# A helical minibinder against 3-hydroxydecanoyl-[acyl-carrier-protein] dehydratase

A phenylalanine on a strand of 3-hydroxydecanoyl-[acyl-carrier-protein] dehydratase marks this binding site, with leucine and isoleucine side chains beside it and arginines and lysines around them. All structures here are computer models, and the effects on binding are predicted from them rather than measured.

Target sequence: MTIHTDKHSYSYDELIQCAQGNLFGAGNAQLPLPNMLMIDRIIEINQTGGQYGKGEIIAELDIRPDLWFFDCHFRNDPVMPGCLGLDAMWQLIGFFLGWSGGLGRGRALGCDEVKFSGQVLPENKKIAYHIHMKRIIMRKLVFGIADATMSVDGKQIYEGKGLRVGLFTREQSING

Starting binder sequence: QTEQDIMQFTIIVFEILRPLFDNGNLSPAEDERLEDIIDQGVDVFVREGSFEALRRFLRREAR

Co-folded model of the target and the binder:
């Protein structure tokens, strides 16, 4: 078993390795590939920080006018879909569980609340995500609960509460 | 099917034990008891093959 918790930051290329199944191993947590990947880098990931002292992630996405969603969402009215920011929060929670040694593939299980109080527009420069792990179960079940924020150019615009992700192992059950 | 069962299991655990999951200030002993209850729930589900048996067990433990 490879221990990942001594590494506290990840470059874009390393996130792509995760998306390809090459970081946490086949059948384990993966980030989505582009164009669904909503994270360019993890600035900080640790087991002790965050609002609950149970771990945190700080991550970023660079904004450029040529990002795919500005071209289609919406014609003559470009704005990042709020659901992609929400999905990025789930992407990071899944990453945290795999990084912590959890086995299995990630699935979002819902959230208690999400609020969108601002917009990401093509002229913006950078999104920052901050994930605060609230509960991590890593025994017979593997799942996590977190709160999260997303900021654009230093201004908080999204808040997620009670975001839930589980890791599930089923490869041999499906094949057997 | 197996993944769907495990996901449904996890959803049931969260629904019934929500007050414990929502409490960010559980003591270390309370955290350990919560994790023990979840593991025992897995054993109940594996043994009995029943979401109803799981729900009964978890409700009893949640008090």
């Amino acid at each position: 078993m490879t221990i990942h918790t001594d590494k506290h930051s990840y470059s874009y290329d390393e996130l792509i390795q995760c998306a390809q199944g090459n970081l946490f191993g086949a059948g384990n947590a993966q980030l989505p590939l582009p164009n669904m990947l909503m994270i360019d880098r993890i600035i900080e990931i640790n087991q002790t920080g965050g609002q609950y002292g149970k771990g945190e992630i700080i991550a970023e996405l660079d904004i450029r006018p040529d990002l795919w969603f500005f071209d289609c969402h919406f014609r003559n009215d470009p704005v990042m879909p709020g659901c992609l920011g929400l999905d990025a929060m789930w992407q990071l929670i899944g990453f945290f569980l795999g990084w912590s040694g959890g086995l299995g593939r990630g699935r979002a299980l819902g959230c208690d609340e999400v609020k969108f109080s601002g917009q990401v527009l093509p002229e913006n420069k950078k999104i920052a995500y901050h994930i605060h792990m609230k509960r991590i179960i890593m025994r017979k079940l593997v799942f996590g609960i977190a709160d999260a924020t997303m900021s654009v150019d230093g201004k908080q615009i999204y808040e997620g509460k009670g975001l839930r992700v589980g890791l599930f192992t089923r490869e041999q059950s499906i094949n057997g | 099917q197996t993944e769907q069962d495990i996901m449904q299991f996890t959803i049931i655990v969260f629904e019934i034990l929500r007050p414990l999951f929502d409490n960010g200030n559980l003591s270390p002993a309370e955290d350990e008891r919560l994790e023990d209850i979840i593991d025992q729930g897995v054993d109940v589900f594996v043994r009995e093959g029943s979401f109803e048996a799981l729900r009964r067990f978890l409700r009893r433990e949640a008090r």

That phenylalanine is the target's F143. The binder has 63 residues: its helix 1 lies across the target's strands, and its helix 2 faces the target loop carrying R139, K140 and L141. Each design makes one change to the running best, initially the starting binder, and is compared with it.

## The acidic side of helix 2

Q: What does E35->Q do in the binder's helix 2?

A: Predicted affinity stays about the same, so the change is not kept. Glutamine rests against the target's I137 and R139 as glutamate does, but lacks the charge for a salt bridge to R139. The binder's E32 picks up a bridge to that arginine, which may compensate.

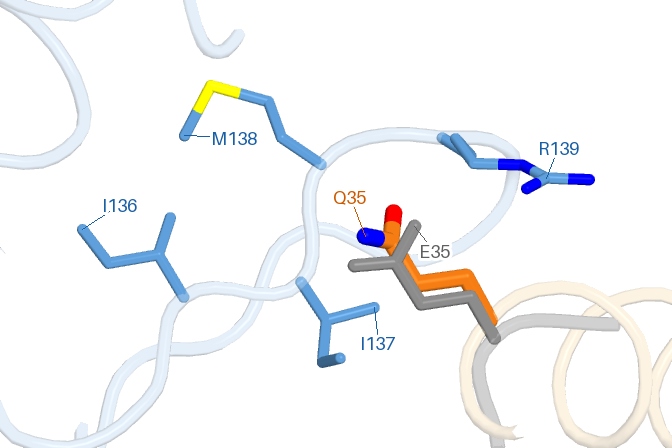
E35->Q is shown near the target's I137 and R139, with the old side chain gray, the new one orange and target residues blue. Here and below, any dashes link polar atoms that lie close in one sampled model; a bond that most other predictions lack is treated as absent in the text.

Q: How does E32->D, a shorter acid early in helix 2, fare?

A: It makes little difference to predicted binding and is set aside. Either acid only grazes the target's R139, so there seems to be little for side-chain length to affect.

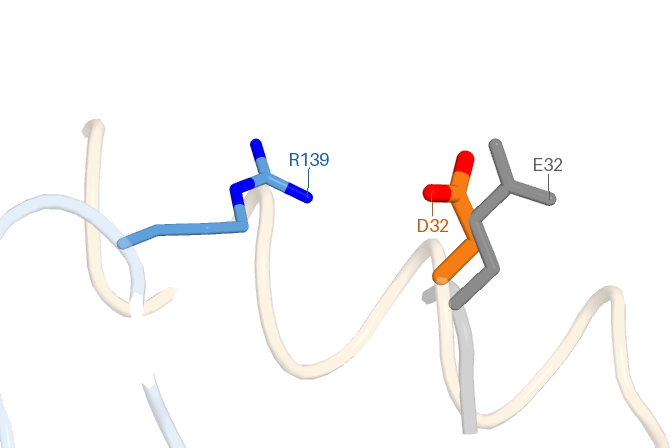
E32->D is shown beside the target's R139.

Q: What about D39->E, a longer acid further along helix 2?

A: Predicted affinity falls, and the binder keeps D39. Both acids lie against the target's R139 and K140 and hydrogen bond to the K140 backbone, but glutamate moves the salt bridge from R139 to K140. The binder's V42 also loses the target's L141, while its L26 gains the target's R135. Aspartate's shorter reach may fit this loop better.

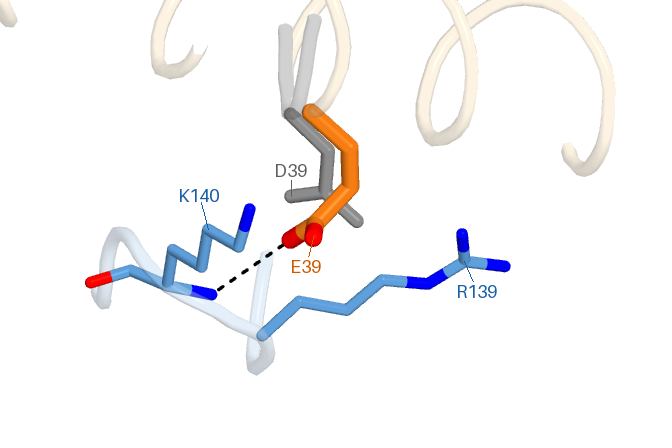
D39->E is shown with the target's R139 and K140.

## The strand surface and its neighboring loop

Q: What follows from F14->I, in the middle of helix 1?

A: The change is predicted to strengthen binding, and this design becomes the running best. Phenylalanine touches the target's I145 and R164; isoleucine keeps R164 and trades I145 for F143. The binder's I11 and V13 now reach the target's L109 and F143 respectively, and its D22 forms a salt bridge with the target's K134, although its F21 loses the target's I137. A smaller hydrophobic side chain probably lets the helix settle against the strands.

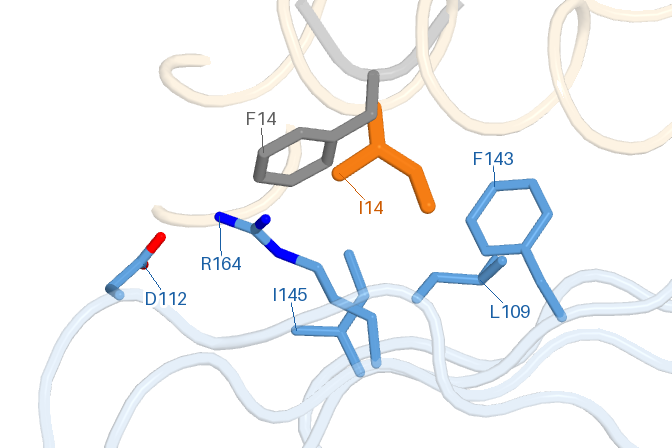
F14->I is shown among the target's L109, F143, I145 and R164.

Q: How does D43->Y, an aromatic ring in place of an acid on helix 2, compare?

A: It is predicted to weaken binding, so D43 stays. The salt bridge to the target's K140 gives way to a hydrogen bond and packing. The binder's D39 loses its packing against the target's R139 and its hydrogen bond to the K140 backbone, and the bridge from binder D22 to target K134 disappears. These wider losses, perhaps caused by the ring's bulk, may outweigh new contacts with the target's R135 and I137.

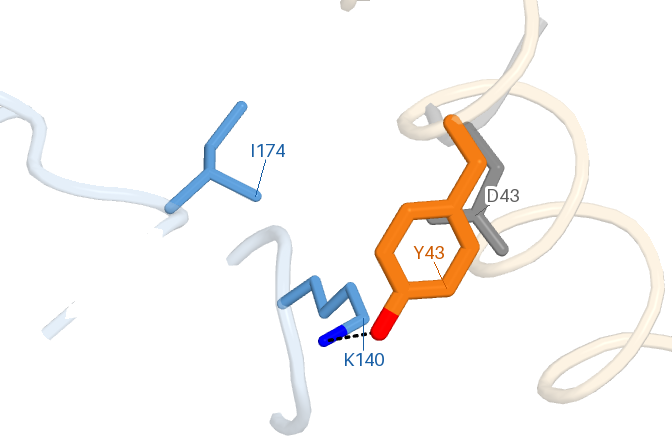
D43->Y is shown near the target's K140 and I174.

Q: What is the effect of F9->V, earlier in helix 1?

A: Predicted affinity rises sharply, and V9 joins I14 in the running best. Valine touches the target's L141 just as phenylalanine does, and the binder's V13 now reaches L141 too. Removing the ring may allow a closer fit around that leucine, though the contacts alone do not explain so large a gain.

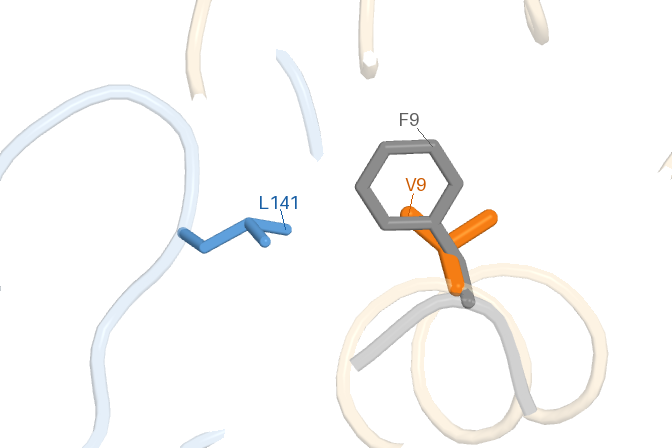
F9->V is shown beside the target's L141.

Q: What happens with L20->S, a small polar residue late in helix 1?

A: Predicted binding is essentially unchanged, and L20 remains. Neither side chain does more than brush the target's R135, so giving up leucine's hydrophobic bulk appears to cost the interface little.

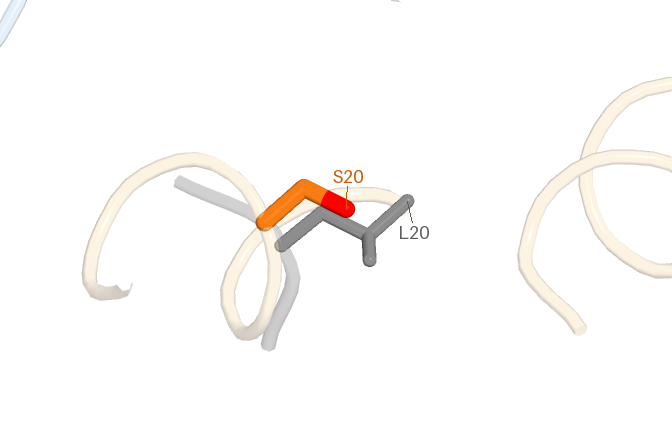
L20->S is shown with no target residue close enough to draw.

Q: How does the binder respond to V13->F, midway along helix 1?

A: Predicted affinity falls steeply, and the change is dropped. Valine contacts both L141 and F143 of the target, whereas phenylalanine retains only L141. The binder's V9 loses L141 and its D22 loses the bridge to the target's K134, though its L34 gains the target's R135. The ring is probably too large for this space and displaces the helix.

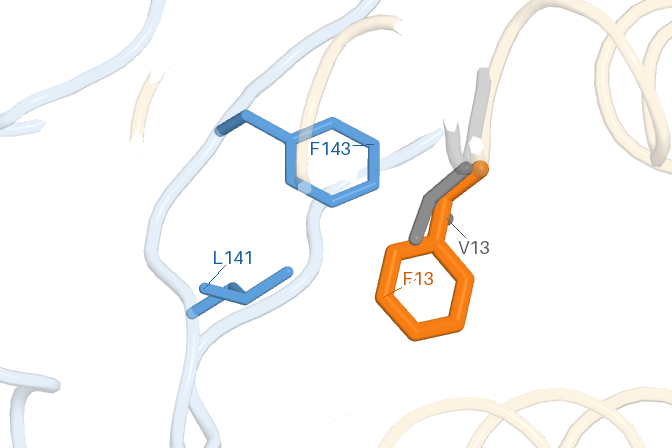
V13->F is shown with the target's L141 and F143.

## Polar and nonpolar positions along helix 1

Q: What comes of D22->N, which removes a charge at the end of helix 1?

A: Predicted affinity holds steady, and the running best keeps D22. A hydrogen bond to the target's K134 replaces the salt bridge, suggesting that a neutral polar partner serves this lysine about as well as an acid.

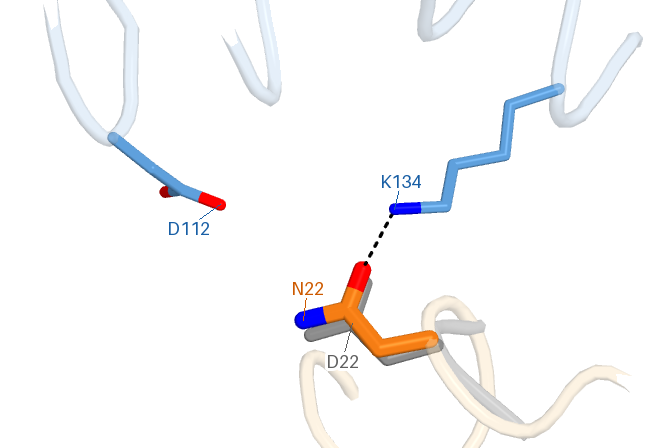
D22->N is shown near the target's D112 and K134.

Q: What does I14->V, one carbon smaller, do in the middle of the helix?

A: The two designs are predicted to bind about equally, so I14 stays. Valine preserves the contacts with the target's F143 and R164 and adds I145. Both residues are compact and branched, which may be what suits them to this spot better than the original phenylalanine.

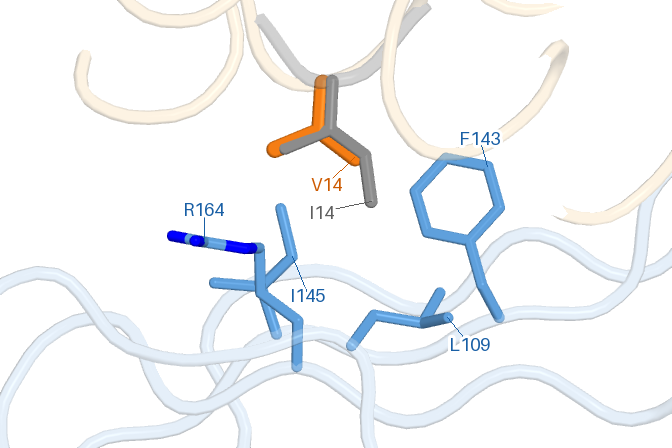
I14->V is shown among the target's L109, F143, I145 and R164.

Q: How does L20->A, which leaves only a methyl group, turn out?

A: There is no clear shift in predicted affinity, and the change is not carried forward. Like leucine, alanine hardly reaches the target's R135. It generally suits helices, but brings no evident advantage here.

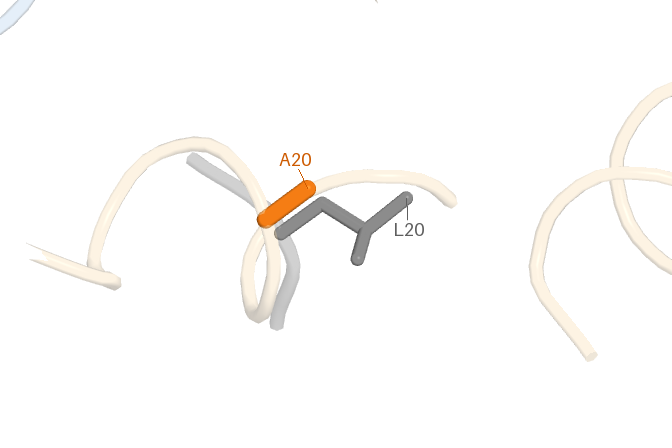
L20->A is shown without target residues, as none lies near enough.

Q: What results from R18->H, in the latter half of helix 1?

A: Predicted binding remains much the same, and R18 is retained. Arginine forms a salt bridge with the target's D112 but sits near the target's R164, another positive charge. Histidine rests against D112 and hydrogen bonds to it. The lost attraction and the relieved repulsion may roughly cancel.

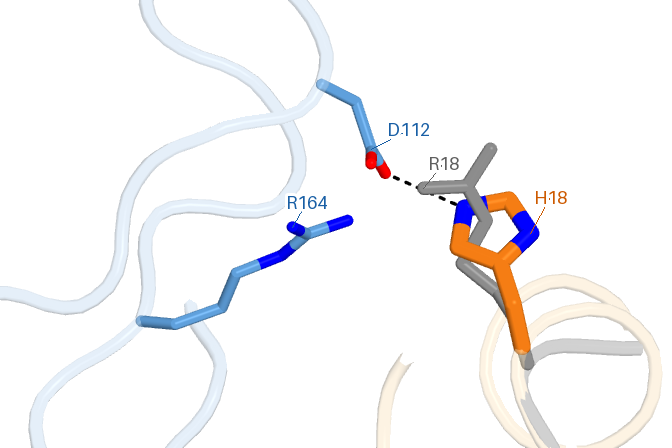
R18->H is shown with the target's D112 and R164.

Q: What about I6->L, which moves a side-chain branch near the start of the helix?

A: This leaves predicted affinity about level, and I6 stays. Isoleucine touches the target's F168 and S173, while leucine touches only F168. The hydrophobic contact with the ring is plausibly the more useful one.

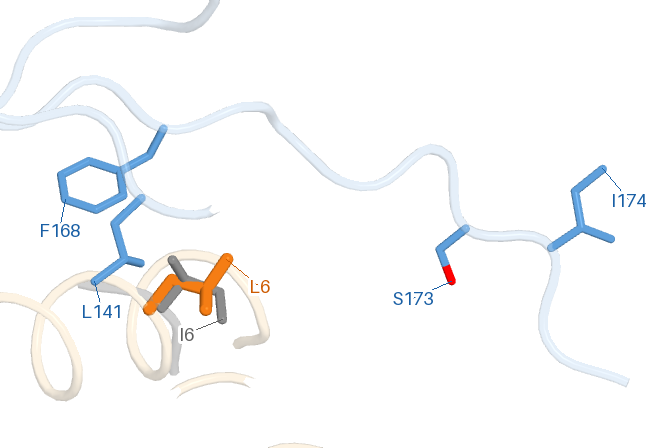
I6->L is shown near the target's L141, F168, S173 and I174.

## Helix 2 and the basic loop

Q: What is the effect of D36->W, a large aromatic residue on helix 2?

A: Predicted affinity scarcely moves, so the running best is unchanged. Aspartate forms a salt bridge with the target's R139, which tryptophan only skims. That bridge may be dispensable because the binder's E35 and D39 also pair with the arginine.

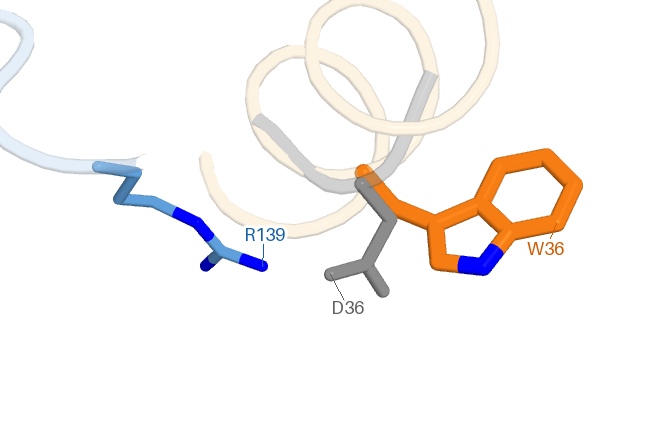
D36->W is shown beside the target's R139.

Q: How does D43->Q, a neutral amide two turns further on, fare?

A: It is predicted to leave binding about as it is, and is not adopted. Glutamine lies against the target's K140 without aspartate's salt bridge. This suggests that tyrosine's penalty at the same position comes from disturbing other contacts more than from losing the charge.

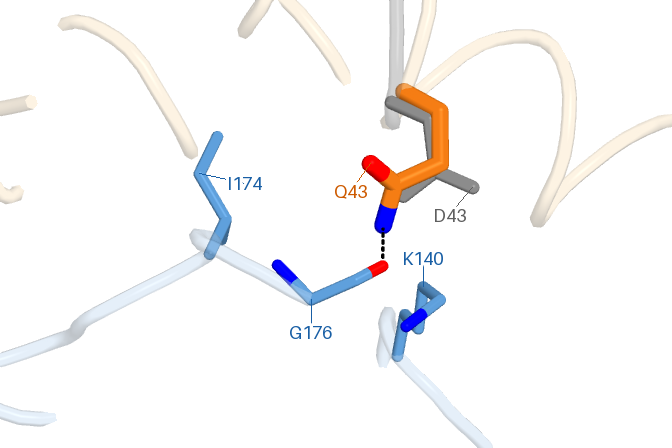
D43->Q is shown near the target's K140, I174 and G176.

## The two ends of helix 1

Q: What happens when L20->F places a ring late in helix 1?

A: Predicted affinity is again similar, and L20 stays. Phenylalanine, like leucine, makes only glancing contact with the target's R135. Serine, alanine and phenylalanine all behave alike here, as expected of a side chain lying mostly outside the interface.

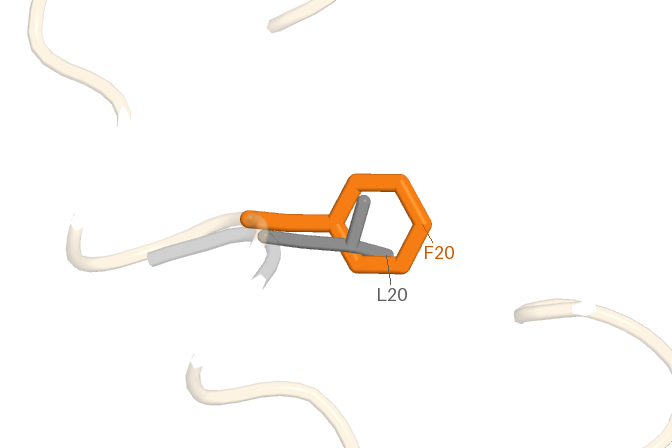
L20->F is shown with no target residue within drawing distance.

Q: What does I6->V, a shorter side chain early in the helix, do?

A: Binding is predicted to be about as strong as before, and the change is left out. Valine keeps the target's F168 and loses S173, just as leucine does. Several aliphatic shapes therefore seem able to cover that ring.

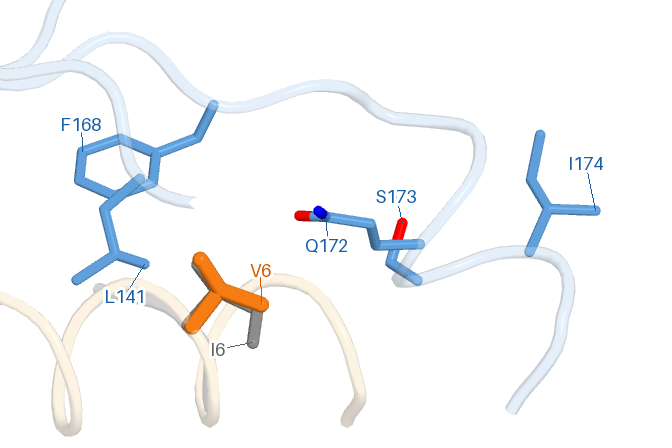
I6->V is shown near the target's L141, F168, Q172 and S173.

Q: How does F21->L, near the end of helix 1, compare?

A: Predicted affinity rises, and L21 enters the running best. Leucine keeps phenylalanine's contacts with the target's R135, F143 and I145, and adds I137 and a backbone hydrogen bond to R135. The binder's D22 and V46 gain packing against the target's K134 and I174 respectively, while its T10 loses the target's L109. The smaller side chain may let the binder's backbone approach the strand more closely.

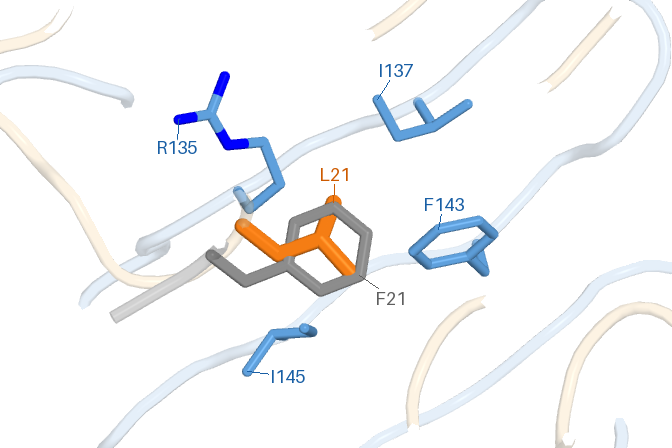
F21->L is shown among the target's R135, I137, F143 and I145.

## The whole interface

The best design overall carries F9->V, F14->I and F21->L. Its predicted affinity is far higher than the starting binder's, and its interface is modelled with confidence.

Final binder sequence: QTEQDIMQVTIIVIEILRPLLDNGNLSPAEDERLEDIIDQGVDVFVREGSFEALRRFLRREAR

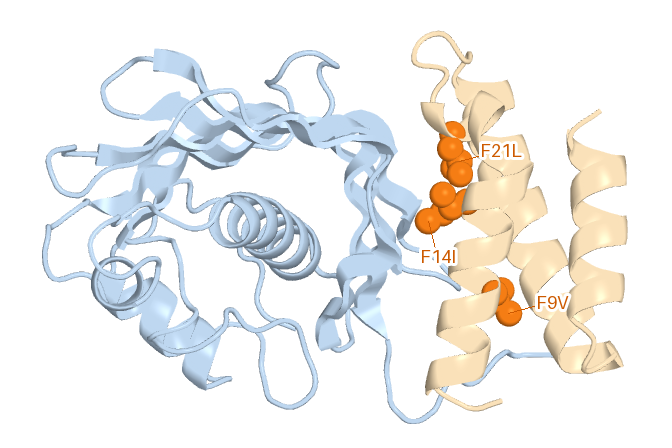
The final complex is shown with the target pale blue, the binder pale orange and the side chains from F9->V, F14->I and F21->L as orange spheres.

## What this target wants from a binder

The predictions favor compact aliphatic side chains on helix 1, facing the target's I137, L141, F143 and I145. That means valine at binder positions 9 and 13, isoleucine or valine at 14, and leucine at 21. Binder position 6 covers the target's F168 about equally well with isoleucine, leucine or valine.

Polar partners surround this hydrophobic center. Aspartate is favored over glutamate at binder position 39, where it pairs with the target's R139 and hydrogen bonds to the K140 backbone. The charges at binder positions 18, 22, 35, 36 and 43 can each be removed singly at little predicted cost, and position 20 tolerates small or large residues.

The main thing to avoid is aromatic bulk where the fit appears close. Phenylalanine at binder position 9, 13, 14 or 21 gives weaker predicted binding than the smaller residues tried, most markedly at 9 and 13, and tyrosine at 43 is also disfavored.